Editing a minibinder against ATP synthase subunit delta

The target was ATP synthase subunit delta from Actinomycetota.

Target sequence: MSDRPLNDRVDGYAAALVEVARAEGSLPQVENELFSVARTFESNDELREALTDQSLPAERRQAIVENLLGAKASPITVNLVSFVVGAGRARDLPAIIDRVVERAAAERKHVVAEVRSAVSLDAKRQQKLAKALSQNLGLDVEVKVIVDPSVIGGAAVRVGDTVIDGTVRHRLDQLREGL

Starting binder sequence: MSEETIELLKELKEAMKNMQKYIQYKIKRAEEEGDEISVEELARLMRIYVRAKLVVRKHEEKQ

Structure prediction before any mutation:
């Protein structure tokens, strides 16, 4: 088994993915497409079960990925995901992709805030949120939004390794009670 | 396109498919056996795999 630290394989795949996407001149596009893939993987139990089913030949699992993603992502992104699935690492895809996003942001000297929100945020609102977080935290923050209808009245925010207690509703309730 | 050129393109397609399969086998076996693979080698194999699949796809679209 691997002799590297915790998350070694996850980080190794993430580093390799970043290196390939950079070498192909497509890192921003691949990063954004991978983020969407991770959301699809997490929200679709049938897909996740199929792609992690080791009783299926790798070629069958890869065909599922390629058929599903072929119209949604660039060929490079589809082929990179297919590689990871074929390697038997489909279960790790969300963790691998989280690390890709973090590594790409680190190259820009940015910190990633993962924001769970009940509604989508357009680019302008994301930019304003990133600016507000940057000013309040003293960091250069990039925002990645996960639309999660179960989030009520706010946004849950995770920045780097730190989880910021993030629901705006919860904080608003605290402020109202302290008045 | 000449008959010889068509046949050479089919041979290229098959060579790229074989390369994909070999890379796939190598990585899957390393994962199952816990073999060490450096990040640099993994990235190199990923890139070759990705490009080989693009070549095969392009060739299939021209048929």
């Amino acid at each position: 088994m691997s002799d590297r630290p915790l998350n070694d394989r996850v980080d190794g795949y993430a580093a390799a993915l970043v290196e390939v996407a950079r070498a192909e001149g497509s890192l921003p596009q691949v990063e954004n497409e991978l983020f969407s893939v991770a959301r699809t993987f997490e929200s679709n139990d049938e897909l996740r079960e199929a792609l992690t089913d080791q009783s299926l030949p790798a070629e069958r699992r890869q065909a599922i990925v390629e058929n599903l993603l072929g119209a949604k992502a660039s060929p490079i992104t589809v082929n990179l995901v297919s590689f990871v699935v074929g390697a038997g690492r489909a279960r790790d895809l969300p963790a691998i992709i989280d690390r890709v996003v973090e590594r790409a942001a680190a190259e820009r000297k940015h910190v990633v805030a993962e924001v769970r929100s009940a509604v989508s945020l357009d680019a302008k609102r994301q930019q304003k949120l990133a600016k507000a977080l940057s000013q309040n935290l003293g960091l250069d923050v990039e925002v990645k939004v996960i639309v999660d209808p179960s989030v009520i009245g706010g946004a849950a925010v995770r920045v780097g390794d730190t989880v910021i207690d993030g629901t705006v509703r919860h904080r608003l309730d605290q402020l109202r009670e302290g008045l | 396109m000449s008959e010889e050129t068509i046949e050479l393109l089919k041979e290229l397609k098959e060579a790229m498919k074989n390369m994909q399969k070999y890379i796939q086998y190598k990585i899957k076996r390393a994962e199952e056996e816990g073999d060490e693979i450096s990040v640099e080698e993994l990235a190199r194999l990923m890139r070759i795999y990705v490009r080989a699949k693009l070549v095969v796809r392009k060739h299939e679209e021209k048929q």

Nothing was measured in a lab: every structure and outcome here is a computer prediction.

1. The first mutant changed binder Glu31 to Trp and Glu40 to Arg. Glu31, on helix 1, had formed salt bridges with target Arg9 and Arg89 and a hydrogen bond to Tyr13, while Glu40, on helix 2, had only grazed target Glu19. Against the target, this was a predicted regression from the starting design. Trp31 hardly reached the two arginines, Arg40 only brushed target Asp3 and Glu19, and binder Asp35 lost its backbone hydrogen bond to target Arg9. The bulky ring probably gave up polar contacts without fitting well enough to replace them.

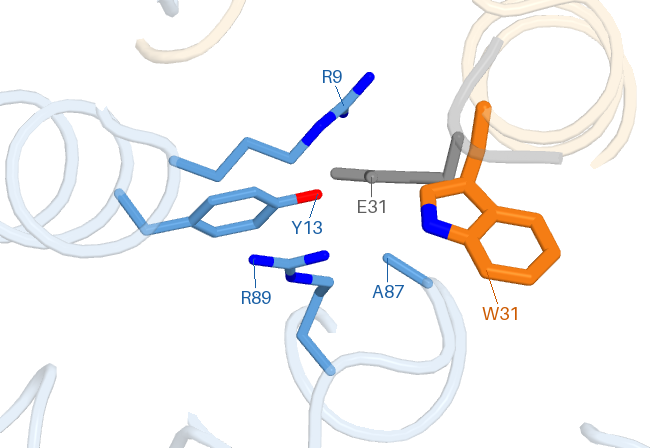
Binder Glu31 to Trp, with the old side chain gray, the new one orange, and target Arg9, Tyr13, Ala87 and Arg89 blue. Only one of the repeated predictions is pictured each time, with dashes for its possible hydrogen bonds; some don't hold up in repeat predictions, and the text doesn't count them.

2. Next came Met46 to Trp and Arg51 to Leu, both on binder helix 2. Met46 had rested in a hydrophobic patch of target Tyr13, Ala16, Leu17, Val20 and Phe83, and Arg51 had formed a salt bridge with target Glu24. With these edits introduced, the predicted verdict for binding was severe impairment. The mutant could not be placed reliably on the target. Tryptophan may have been too large for the patch, and leucine could not pair with a charge.

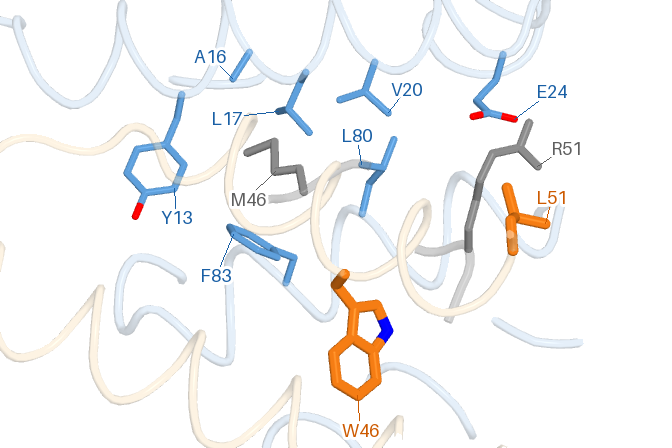
Binder Met46 to Trp and Arg51 to Leu, laid onto the earlier pose near target Tyr13, Val20, Glu24 and Phe83.

3. The same hydrophobic contact and salt bridge were altered by binder Met46 to Ile and Arg51 to Val. This mutant was predicted to lose much of its affinity, and no dependable binding arrangement emerged. Isoleucine is hydrophobic, but its short, branched shape may not have reached where flexible methionine did. The missing charge at position 51 was an equally possible cause.

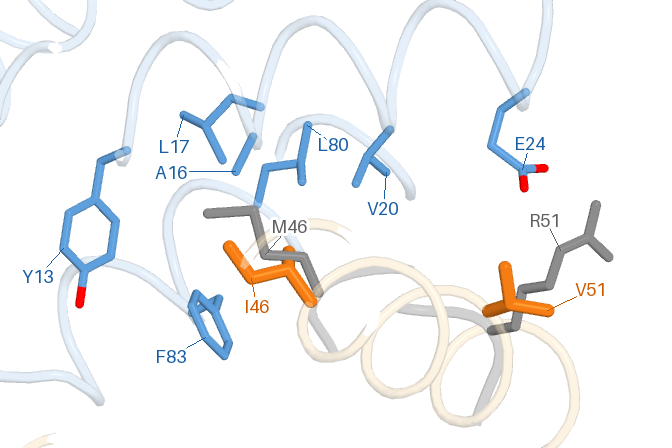
Binder Met46 to Ile and Arg51 to Val near target Tyr13, Val20, Glu24 and Phe83.

4. Binder Met46 to His put a polar ring at the hydrophobic patch, while Arg51 to Lys kept a positive charge opposite target Glu24. The computed result was a large regression from the best design so far, with the binder's placement uncertain. Since keeping the charge brought no rescue, the loss of Met46 was a plausible common cause, although it had not been edited alone.

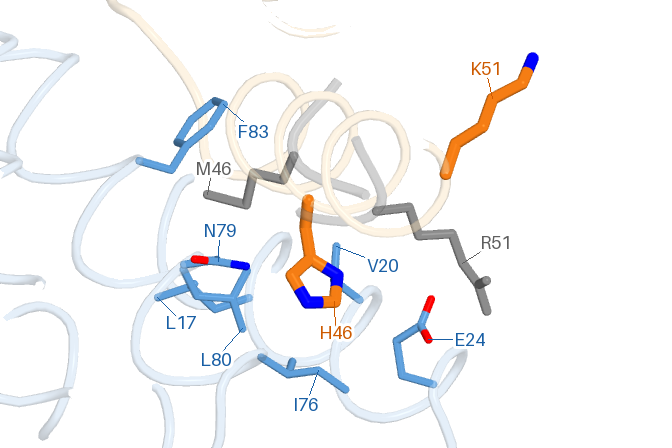
Binder Met46 to His and Arg51 to Lys, laid onto the earlier pose near target Val20, Glu24, Leu80 and Phe83.

5. This mutant combined Glu36 to Pro and Ala43 to Gly on binder helix 2. Glu36 had made no lasting target contact, whereas Ala43 had sat against target Ala16 and Glu19. With both edits in place, binding was predicted to be impaired, and the new contacts could not be trusted. Glycine removed a small packing surface and tends to loosen helices, and proline may have altered the start of the helix.

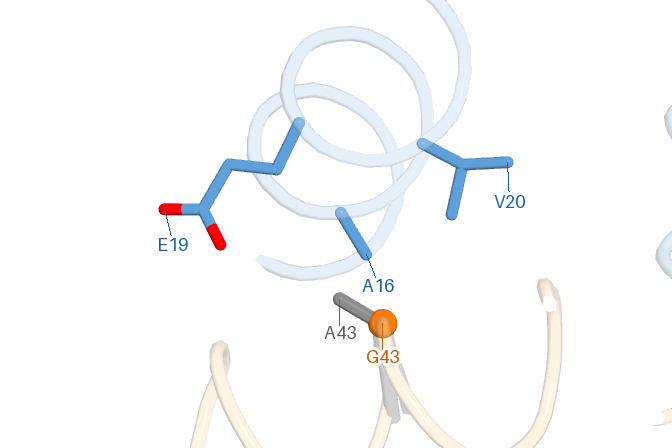
Binder Ala43 to Gly beside target Ala16, Glu19 and Val20.

6. Four binder edits came together: Glu31 to Ala, Val39 to Met, Tyr49 to Asn and Val50 to Thr. Glu31 had paired with target Arg9 and Arg89, and Val39 had touched target Ala15. Tyr49 had hydrogen-bonded to target Gln62 and Ser82 and leaned on Phe83, while Val50 had met target Ile76, Asn79 and Leu80. The mutant's predicted affinity fell sharply, and no clear complex emerged. Losing salt bridges and hydrophobic surface together was probably too costly, but no single edit could be blamed.

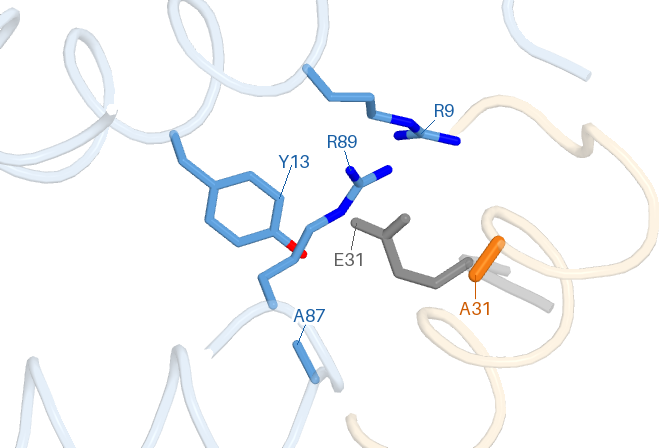
Binder Glu31 to Ala, laid onto the earlier pose near target Arg9, Tyr13 and Arg89.

7. Binder Leu42 to Val and Tyr49 to Lys changed two residues that lay against target Phe83. Leu42 had also touched target Tyr13 and Ala16, and Tyr49 had bonded to target Gln62 and Ser82. The prediction was a steep regression from the best design so far, without a credible bound position. A shorter side chain and a charged one likely covered the hydrophobic Phe83 ring poorly.

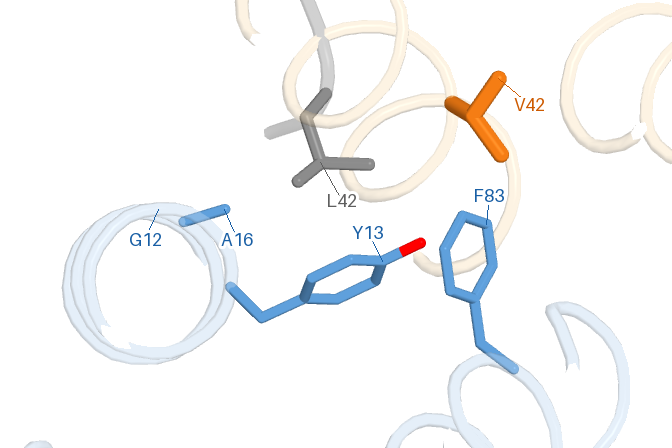
Binder Leu42 to Val, laid onto the earlier pose near target Tyr13, Ala16 and Phe83.

8. Binder Met46 to Ile returned at the hydrophobic patch, now with Lys53 to Tyr. Lys53 had formed a salt bridge with target Glu66 and lain against Asn79. Once these edits were made, the computed verdict was strongly impaired binding, with no settled pose. Binder Arg51 was intact this time, which added to the suspicion that Met46 mattered, though another salt bridge had been removed alongside it.

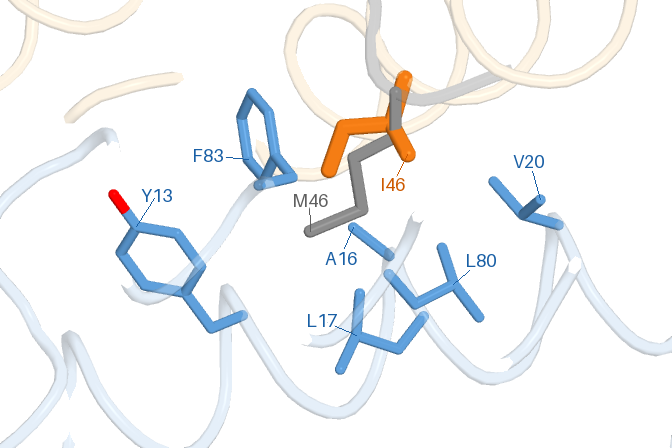
Binder Met46 to Ile among target Tyr13, Ala16, Leu17, Val20 and Phe83.

9. Val39 to Leu and Leu54 to Tyr enlarged residues at opposite ends of the contact face of binder helix 2, where they had touched target Ala15 and Pro75, respectively. This mutant was expected to lose a great deal of affinity. Its position on the target was unresolved, so contacts could not explain the result. Crowding at either end was one possibility.

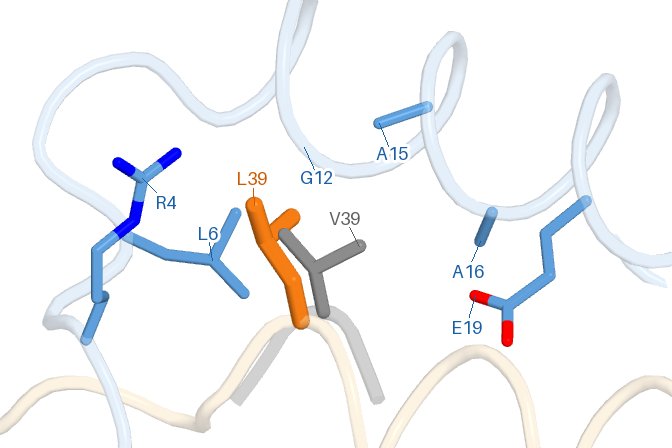
Binder Val39 to Leu near target Gly12, Ala15, Ala16 and Glu19.

10. The binder next received Thr5 to Asn, Val39 to Ile, Val50 to Ile and Leu54 to Gln. Thr5 had made no regular contact, Val39 had touched target Ala15, Val50 target Ile76, Asn79 and Leu80, and Leu54 target Pro75. The prediction showed essentially no change from the best design so far, so the starting design stayed. Ile39 spread over target Gly12, Ala15 and Ala16, and Ile50 met target Glu24, Asn79 and Leu80. Binder Ile23 and Leu45 gained contact with target Phe83, but the Pro75 contact and hydrogen bonds from binder Gln24 and Asp35 disappeared. Gains and losses may have cancelled.

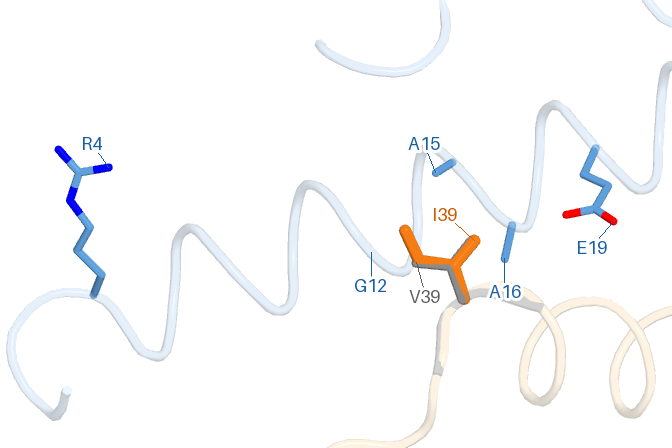
Binder Val39 to Ile near target Gly12, Ala15 and Ala16.

11. Binder Gln24 to Ile, on helix 1, was paired with Val50 to Ile. Gln24 had hydrogen-bonded to target Gln62, and Val50 had lain against target Ile76, Asn79 and Leu80. With this pair introduced, the predicted verdict for binding was improvement, and both edits were carried forward. Ile24 settled against target Phe83 and Gly86, while Ile50 touched target Glu24, Asn79 and Leu80 and kept a backbone hydrogen bond to Asn79. Extra hydrophobic cover plausibly outweighed the lost polar contacts, including the salt bridge from binder Glu31 to target Arg9. Neither edit was tested alone.

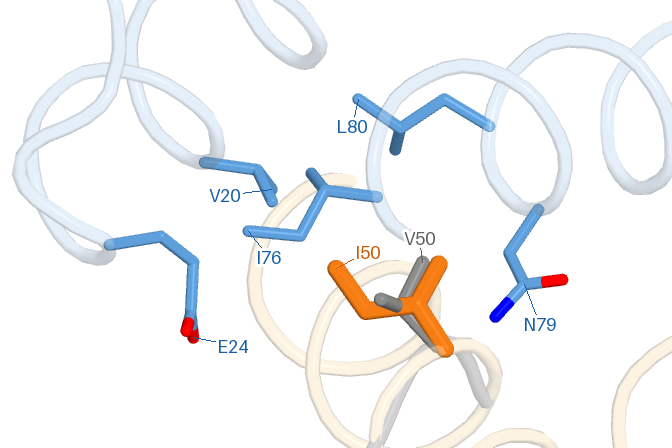
Binder Val50 to Ile among target Glu24, Ile76, Asn79 and Leu80.

12. This mutant added binder Gln20 to Glu, Lys28 to Glu, Leu54 to Ile and Arg57 to Lys. Gln20 had lacked a steady partner, and Lys28 had touched target Ala87 while lying near the similarly charged target Arg61. Leu54 and Arg57 had only skimmed target Pro75. The mutant gained predicted affinity and became the best design so far. In a shifted pose, Glu28 formed a salt bridge with target Arg89 and a hydrogen bond to Tyr13, both of which binder Glu31 lost. Glu20 bonded to target Gln62 and touched Phe83, Ile54 rested on target Pro75, and Lys57 grazed target Glu66. The charge reversal at position 28 probably suited this arginine-rich area, though the credit belonged to the whole set.

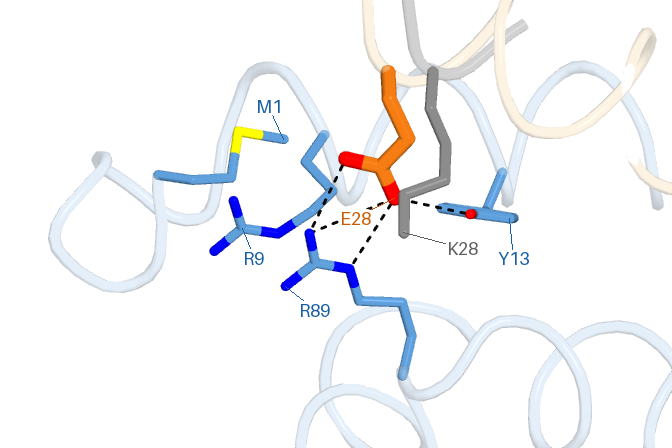
Binder Lys28 to Glu near target Arg9, Tyr13 and Arg89, with the old binder laid onto the new pose.

13. Binder Glu31 to Ile and Glu40 to Lys followed. In the shifted pose, Glu31 had lain against target Asp8 and Arg9, and Glu40 had sat near target Glu19. Against the target, this was a large predicted improvement on the best design so far, and both edits were kept. Ile31 fitted against target Arg9, Gly12 and Tyr13. Lys40 formed a salt bridge with target Asp3 and touched Glu19, although it approached the positive target Arg103, which now paired with binder Glu36. The edits likely relieved two repulsions between acidic groups while adding compact packing. With binder Glu28 serving the nearby arginines, position 31 apparently no longer needed a charge.

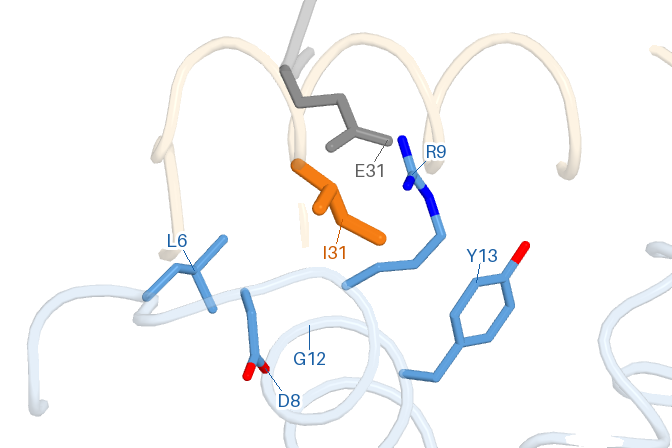
Binder Glu31 to Ile near target Asp8, Arg9, Gly12 and Tyr13, with the old binder laid onto the new pose.

14. The next binder edits were Glu28 to His, Glu32 to Asp, Lys40 to Met and Ala43 to Glu. Glu28 had engaged target Arg9, Arg89 and Tyr13, while Glu32 had scarcely reached Arg9. Lys40 had paired with target Asp3, and Ala43 had sat against target Ala16 and Glu19. With all four introduced, binding was predicted to be badly impaired, and no reliable pose remained. Likely causes were the removed salt bridges and a larger, acidic side chain pressed toward target Glu19.

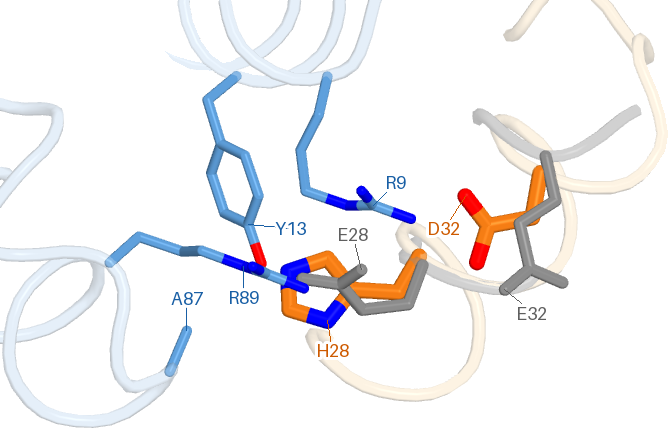
Binder Glu28 to His and Glu32 to Asp, laid onto the earlier pose near target Arg9, Tyr13 and Arg89.

15. Binder Ile31 to Thr was combined with Arg51 to Lys. Ile31 had covered target Arg9, Gly12 and Tyr13, and Arg51 had paired with target Glu24. This mutant lost predicted affinity and was set aside. Thr31 touched target Asp8 and Arg9 but no longer Gly12 or Tyr13, Lys51 hardly reached target Glu24, and binder Glu36 lost its salt bridge with target Arg103. Threonine probably offered too little hydrophobic surface, and lysine may have lacked arginine's reach.

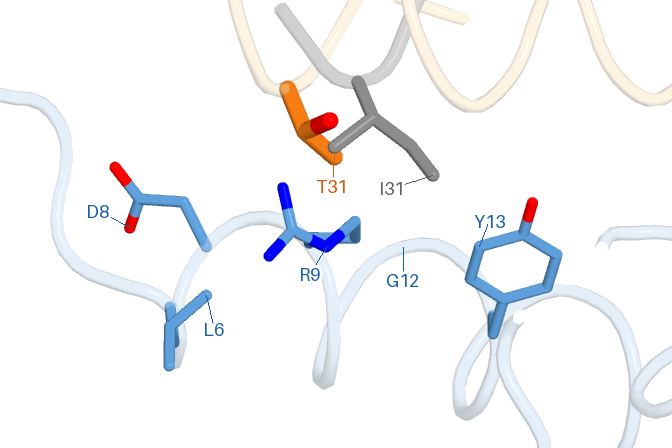
Binder Ile31 to Thr near target Asp8, Arg9, Gly12 and Tyr13.

The best design overall was mutant 13, predicted to bind far better than the start, with a confidently modelled interface. It carried Gln20 to Glu, Gln24 to Ile, Lys28 to Glu, Glu31 to Ile, Glu40 to Lys, Val50 to Ile, Leu54 to Ile and Arg57 to Lys.

Final binder sequence: MSEETIELLKELKEAMKNMEKYIIYKIERAIEEGDEISVKELARLMRIYIRAKIVVKKHEEKQ

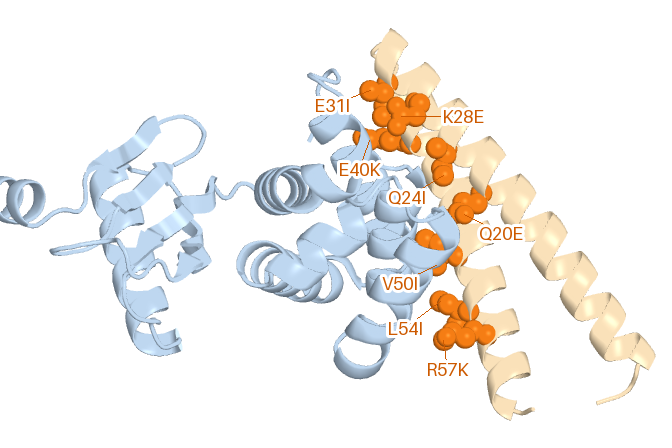
The final complex, with the target pale blue, the binder pale orange and the side chains that differ from the start as orange spheres.

The predictions favored a hydrophobic center: binder isoleucines at 23, 24, 27 and 31 over target Tyr13 and Phe83, Met46 against target Val20 and Phe83, and Ile50 and Ile54 along target Pro75, Asn79 and Leu80. Compact binder Val39 and Ala43 suited the surface around target Ala16. Around this center they favored complementary charges, with binder Glu28 facing target Arg9 and Arg89, Glu36 facing target Arg103, Lys40 facing target Asp3, Arg47 and Arg51 facing target Glu24, and Lys53 facing target Glu66. Although edits always came in groups, the predictions argued against replacing binder Met46, Ala43 or Arg51, putting a bulky ring or small polar residue at 31, and leaving acidic side chains beside target Asp8 or Glu19.